# Reshaping a nanobody against DsrE

The target is the bacterial sulfur reduction protein DsrE: MVKVQEPVKESFVILCASGFDHVARAKSALMFAALAAAAEYHTVVYCIQQGVDIMVRGAIQEYEKEHPSKPSLSQRLKEALDEGVEILCCSQTMENKGLTEEDLIEGARVSGAMTLIDITVDAKGVLCF

The starting nanobody, numbered sequentially along its chain: EVQLVESGGGLVQAGESLRLSCAASGSVVEKHIVGWYRQPPGKQREGVAAITADGDTAYAESVKGRFAISKANAKNTVYLQMNSLRPEDTAVYYCKVARDGRSYWGQGTQVTVSS

In silico complex, binder last:
């Protein structure tokens, strides 16, 4: 009989500064986040600057009315959320944009800059977009 | 509710090939990431391969170049072609789909590779 110990999941962090200004980068950030989570990493997308814009409720849908594409940014986000990726939005960026947590999509939360430092110190991998 | 059924496992000799299939209920393969995972005897489950809704693939380093994941959206089925099998590939193989933050797993199919 083999005891199966549930390991502490290793973490993976995606820092995403790109949004509608660099949609291809934002798509890549979400794709690699979803894949890291599928590989059983505890995966966080930490959004700053324009990366916060894509987490505003309705924003992707409005963007995609004018910019259809495959793969779509909404599909990438859906895949990431389906895999259990955590989404954090920088509180300083939120304040600068006049946003509150109620403005964000379901599943995204506001977090401070020290959280980013803390999670990246412990991460097995960090990718920036 | 998603149901997944793996098939195609068996006993083979090292160097041989097997092809696993994962048949899913509904149209989930077209719209979600589907992954293959394995649990070797006495070890924890590990990721093997994944395919995104648009067909991008990723592989564990240990299987890269030997295994190939693919899918047929019309059949709602995902495949794992396993070539150049080794005894360390012996495991129960599972497919998984995630939807709305919830993971759905198949029952698993045993693959045993003898030396």
């Amino acid at each position: 009989m083999v005891k199966v110990q549930e390991p502490v999941k290793e973490s993976f962090v995606i820092l995403c500064a790109s949004g509608f200004d660099h949609v291809a980068r934002a798509k890549s950030a979400l794709m690699f986040a979803a894949l890291a989570a599928a590989a059983e990493y505890h995966t966080v997308v930490y959004c700053i600057q324009q990366g916060v814009d894509i987490m505003v409720r309705g924003a992707i849908q409005e963007y995609e009315k004018e910019h259809p594409s495959k793969p779509s940014l909404s599909q990438r986000l859906k895949e990431a959320l389906d895999e259990g990726v955590e989404i954090l939005c920088c509180s300083q960026t939120m304040e600068n944009k006049g946003l509150t947590e109620e403005d964000l999509i379901e599943g995204a939360r506001v977090s401070g800059a020290m959280t980013l430092i803390d999670i990246t110190v412990d991460a097995k991998g960090v990718l920036c977009f | 509710e998603v149901q997944l059924v793996e098939s195609g496992g068996g006993l083979v000799q090292a160097g041989e090939s097997l092809r696993l299939s994962c048949a899913a209920s509904g149209s989930v393969v077209e719209k979600h990431i589907v992954g293959w995972y394995r649990q070797p005897p006495g070890k924890q489950r590990e990721g093997v391969a994944a395919i995104t809704a648009d067909g991008d693939t990723a592989y564990a380093e240990s299987v890269k170049g030997r295994f190939a994941i693919s899918k047929a959206n019309a059949k709602n089925t995902v495949y794992l072609q396993m070539n150049s099998l080794r005894p360390e590939d012996t495991a129960v193989y599972y497919c998984k789909v995630a939807r709305d933050g919830r993971s759905y797993w198949g029952q698993g199919t045993q693959v045993t590779v003898s030396s």

Every structure and outcome here comes from computation, and none has been measured in the laboratory.

## 1. I33T + R102Q

Is I33T + R102Q likely to make the binder stickier toward the target? No, it is predicted to be less sticky. In the starting design, our first parent, I33 of CDR1 rests against the target's A34 and E79, while R102 of CDR3 just grazes the target's D82. The variant cannot be placed reliably. A smaller, more polar threonine may weaken the packing at 33, but we cannot separate the two swaps.

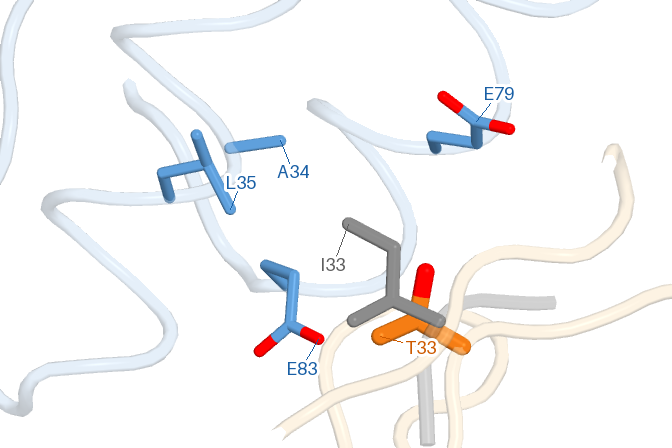
I33T, with the old side chain in gray, the new one in orange, and target residues A34, L35, E79 and E83 in blue. Each close-up shows one of several predicted models, with close polar atoms joined by dashes; a bond that most other predictions lack is treated as absent in the text.

## 2. H32R + K96N

Is the H32R + K96N variant a poorer binder than the parent? Yes, it is modelled as poorer. The parent's H32 in CDR1 hydrogen-bonds to the target's D82, and its K96 in CDR3 forms a salt bridge with the target's E83. Arginine could in principle pair with aspartate, but neutral asparagine cannot keep a salt bridge. Without a dependable model of this complex, that lost charge is only a suspect.

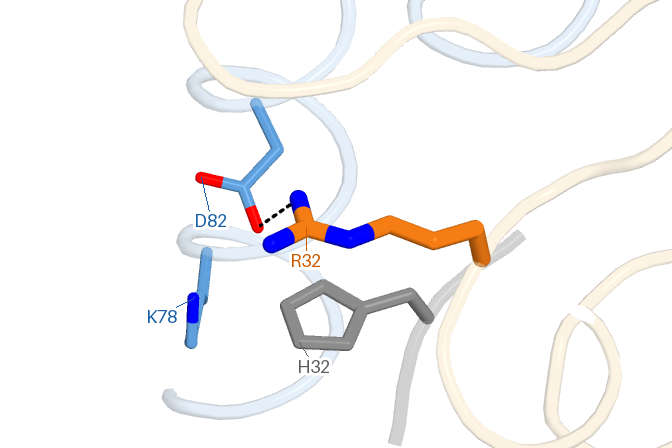
H32R beside the target's K78 and D82.

## 3. T52S + A98I

Can you tell how binding shifts, if at all, with T52S + A98I? The prediction shifts downward. T52 in CDR2 lightly brushes the target's R76 and E79, and A98 in CDR3 sits against the target's E83. Serine removes a methyl group, while isoleucine adds branched bulk where there may be little room. Either could be responsible, and how the variant would sit is uncertain.

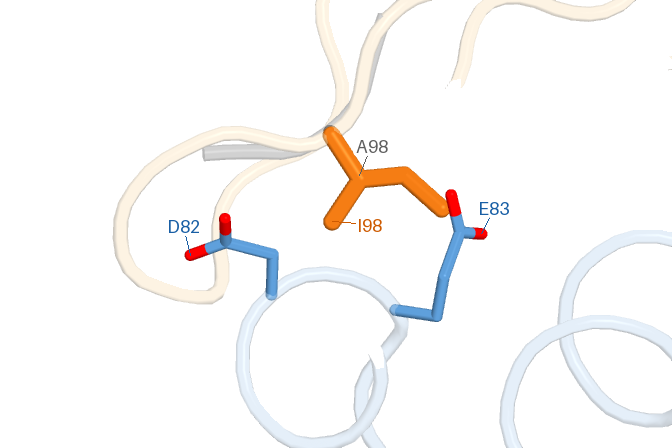
A98I laid onto the parent's pose, with the target's D82 and E83.

## 4. I33L + D100R

Should we expect I33L + D100R to make the binder stickier? Yes, it is predicted to be far stickier, and it becomes the parent. At binder position 33, close packing against the target's A34 and E79 gives way to light contact with A34, L35, A38, E79 and E83.

In CDR3, position 100 keeps its backbone hydrogen bond to the target's D82 but no longer holds a negative charge beside it. Relief of that repulsion is a plausible reason for the gain, although leucine may contribute too.

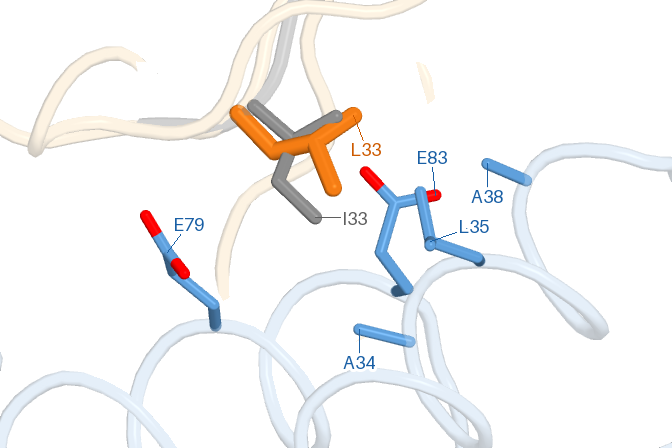
I33L among the target's A34, L35, A38, E79 and E83.

## 5. T52I

Does T52I give a poorer binder than the parent? Yes, the computed binding is weaker. The binder trades threonine's faint contacts with the target's R76 and E79 for packing against M31. Its L33 also settles against the target's A38 and E83, and its D54 no longer lies close to the target's like-charged E79. These changes look helpful, so the contacts do not explain the decline. Perhaps a small polar side chain better suits these charged neighbors.

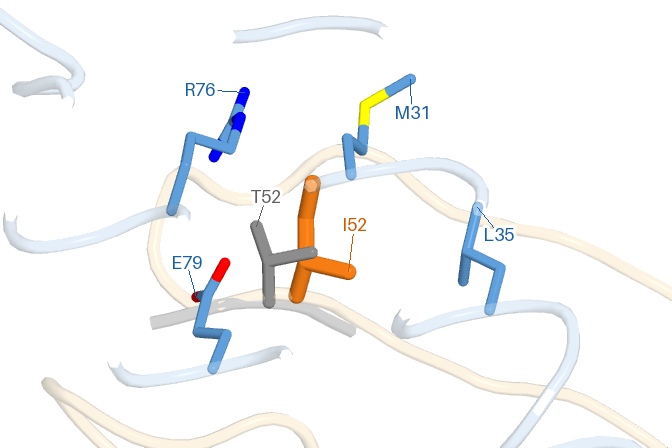
T52I with the target's M31, L35, R76 and E79.

## 6. A53L

Which way, if any, does binding move with A53L? It is predicted to fall sharply. This CDR2 position keeps its backbone hydrogen bond to the target's E79, and leucine adds packing against Q75 and E79. The binder's T52 also closes onto E79, but its K31 loses a backbone hydrogen bond to Q75. The extra bulk may disturb how the loops meet the helix, though the contacts alone hardly account for so large a drop.

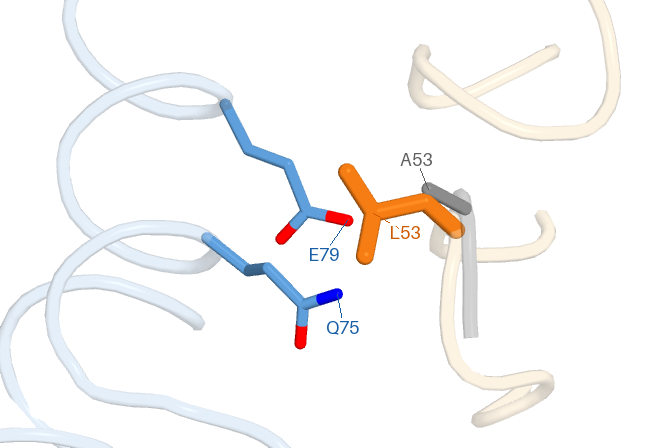
A53L next to the target's Q75 and E79.

## 7. K96T

Is K96T likely to make the binder stickier? No, it is expected to be far less sticky. Threonine has neither the reach nor the charge to replace lysine's salt bridge with the target's E83, and no trustworthy arrangement of the complex emerges. Because this swap comes alone, we can infer that the lysine itself matters, probably through that charge pair.

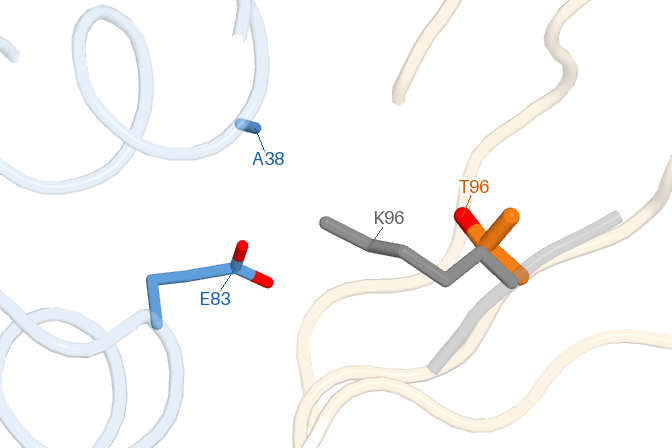
K96T superimposed on the parent's pose, with the target's A38 and E83.

## 8. D54A

Is the D54A variant a poorer binder than the parent? No, it is predicted to be better, and we carry it forward. D54 in CDR2 lies against the target's P71 and forms a salt bridge with R76, but it also sits near the negative E79. Alanine keeps the proline contact and sheds both the attraction and the repulsion. The binder's K31 also loses its backbone hydrogen bond to the target's Q75, so that bond appears dispensable. The aspartate seems to cost more than its salt bridge returns.

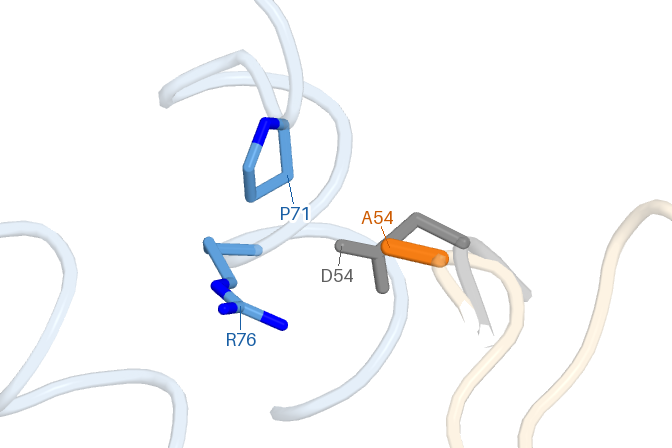
D54A with the target's P71 and R76.

## 9. A58Q + K96G

How does binding shift, if at all, with A58Q + K96G? It shifts steeply downward in the prediction. The parent's A58 in CDR2 meets the target's hydrophobic L35, an unpromising partner for polar glutamine, and glycine at binder position 96 abolishes the salt bridge to the target's E83. The variant has no reliable placement. Given K96T, losing lysine could be enough, but glutamine's share is unknown.

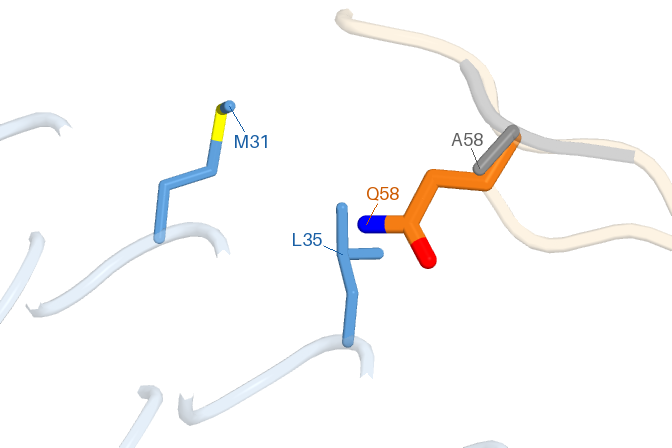
A58Q laid onto the parent's pose, near the target's M31 and L35.

## 10. A58V + R102L

Would A58V + R102L make the binder stickier? No, it is computed to be less sticky. The binder's V58 still rests on the target's L35, and its L102 skims the target's D82 much as arginine does. Meanwhile, the binder's L33 loses its packing against the target's A34. Valine may nudge the interface, or removing a positive charge near an acidic surface may hurt; this pair cannot tell us which.

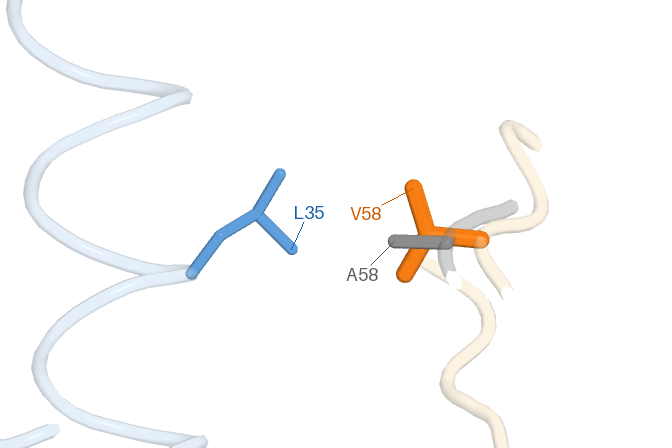
A58V beside the target's L35.

## 11. T52D + A54I

Is T52D + A54I a poorer binder than the parent? Yes, it is modelled as far poorer. In the parent, T52 lies just within reach of the target's R76 and E79, and A54 leans on the target's P71. Aspartate could repel E79, and isoleucine could crowd the proline. Both ideas remain inferences, since the variant's position on the target is unresolved.

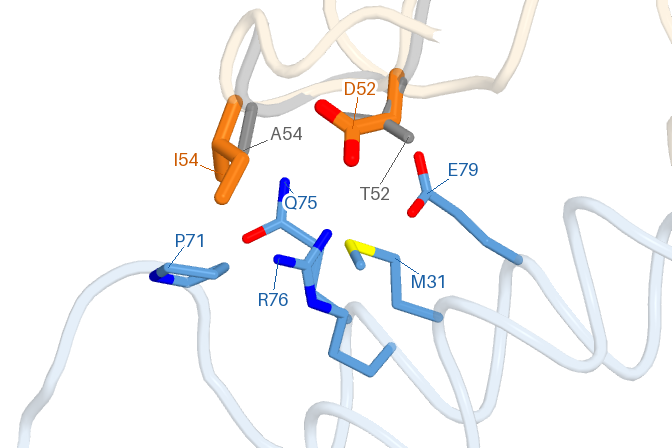
T52D and A54I placed on the parent's pose, with the target's M31, P71, Q75, R76 and E79.

## 12. H32L + A53S

Can you say whether binding shifts with H32L + A53S? It is predicted to shift strongly upward, making this the new parent. At binder position 32, a hydrogen bond to the target's D82 is replaced by packing against the same residue. The binder's S53 retains the backbone bond to the target's E79 and adds side-chain hydrogen bonds to Q75 and E79.

The binder's L33 also gains a backbone hydrogen bond to E79 and packs against the target's E79 and E83. A small hydroxyl at 53 plausibly suits this polar stretch of helix better than leucine's bulk, but the credit belongs to the two swaps together.

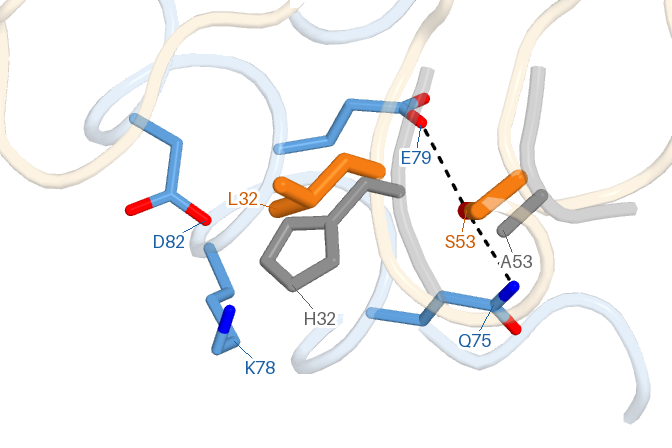
H32L and A53S with the target's Q75, K78, E79 and D82.

## 13. A54G

Is A54G likely to give a stickier binder? No, the prediction is a less sticky one. Without its methyl group, binder position 54 loses its packing against the target's P71 and only brushes Q75. Glycine may also loosen the loop. Alanine seems to offer enough side chain to reach the proline without bringing aspartate's charge.

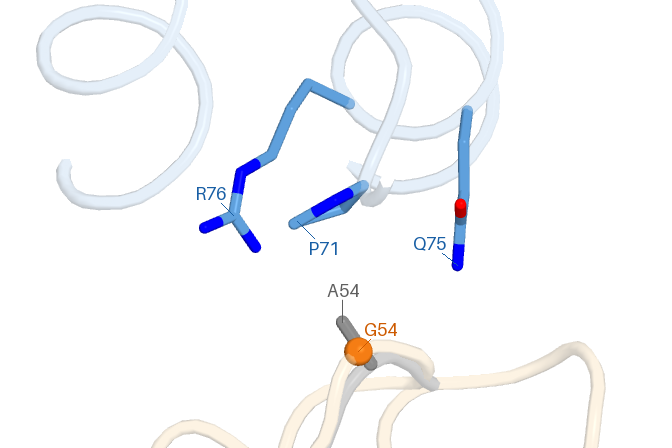
A54G near the target's P71, Q75 and R76.

## 14. L33F + G101F

Does L33F + G101F bind more poorly than the parent? Yes, far more poorly, by prediction. The parent's L33 nestles among the target's A34, A38, E79 and E83, with a backbone hydrogen bond to E79. G101 in CDR3 bonds backbone to backbone with the target's D82. An aromatic ring could overfill the first site or obstruct the close approach at the second, but there is no credible structure of the variant to settle it.

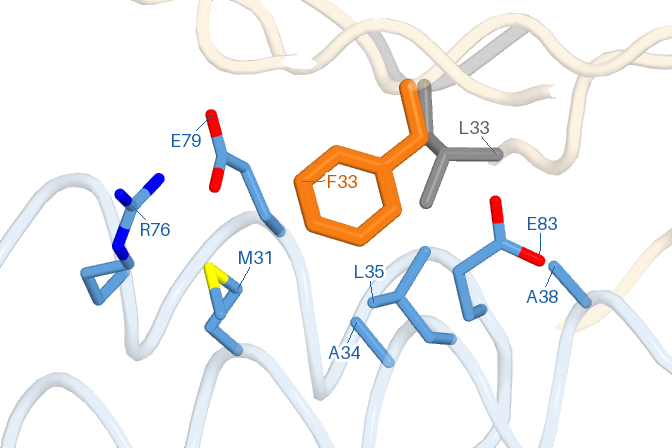
L33F among the target's M31, A34, L35, A38, R76, E79 and E83.

## 15. D56W

What shift in binding, if any, comes with D56W? The computed shift is a large one downward. D56 in CDR2 touches the target's M31 and forms a salt bridge with R76. Tryptophan preserves the methionine contact but gives up the charge pair, which probably explains the loss. Compare the binder's former D54: it too pairs with R76, but it carries a repulsion from the target's E79 that is not seen for D56.

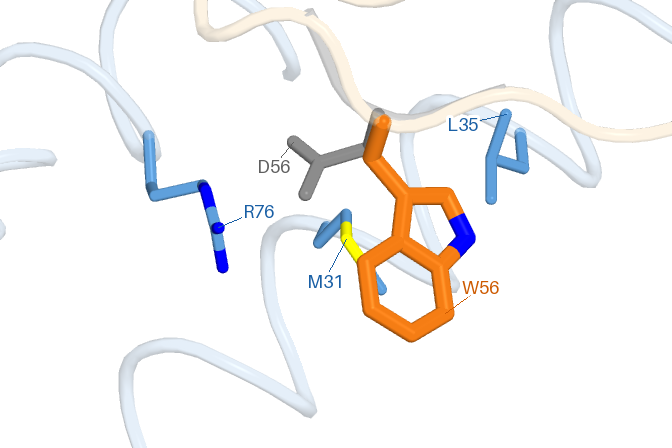
D56W with the target's M31, L35 and R76.

## 16. T52W

Is the T52W variant a poorer binder than the parent? Yes, it is predicted to be much poorer. The parent's T52 now rests against the target's E79, and tryptophan extends that contact to M31 and L35. However, the binder's L33 loses its packing against the target's A38 and E79, along with its backbone bond to E79. The large ring appears to win its contacts at the expense of CDR1.

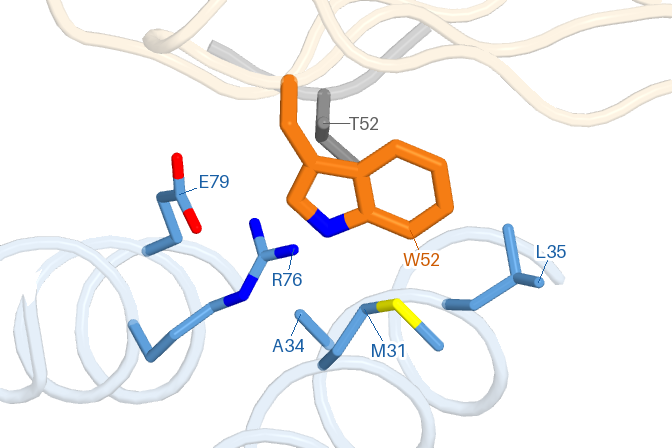
T52W beside the target's M31, A34, L35, R76 and E79.

## What does DsrE want from a binder?

The best design is variant 12, which carries H32L + I33L + A53S + D54A + D100R. It is predicted to bind far better than the start, with a confidently modelled interface.

Its sequence is: EVQLVESGGGLVQAGESLRLSCAASGSVVEKLLVGWYRQPPGKQREGVAAITSAGDTAYAESVKGRFAISKANAKNTVYLQMNSLRPEDTAVYYCKVARRGRSYWGQGTQVTVSS

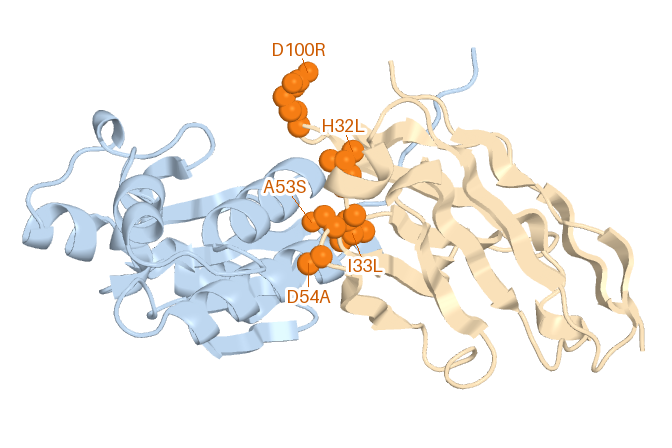
The whole final complex, with the target in pale blue, the binder in pale orange, and side chains that differ from the start as orange spheres.

The predictions favor a binder fitted closely to the target's acidic helix face at E79, D82 and E83. In CDR3, that means lysine at 96 to pair with E83, small A98 and G101, and arginine rather than aspartate at 100, whose backbone bonds to D82. Leucines at binder positions 32 and 33 pack along this face, while serine at 53 hydrogen-bonds to the target's Q75 and E79. Apart from K96, these choices rest on paired swaps.

Elsewhere in CDR2, the predictions favor threonine at 52, alanine at 54 against the target's P71, aspartate at 56 for its R76 and, more tentatively, alanine at 58 against its L35. The binder's framework adds a hydrogen bond from Y37 to the target's A38 backbone and a salt bridge from R45 to its E40, though no swap tests either.

They argue against breaking the salt bridges of the binder's K96 and D56, placing acids beside the target's acids, trimming position 54 to glycine, or forcing bulky hydrophobic side chains into 52 and 53, even when those add contacts.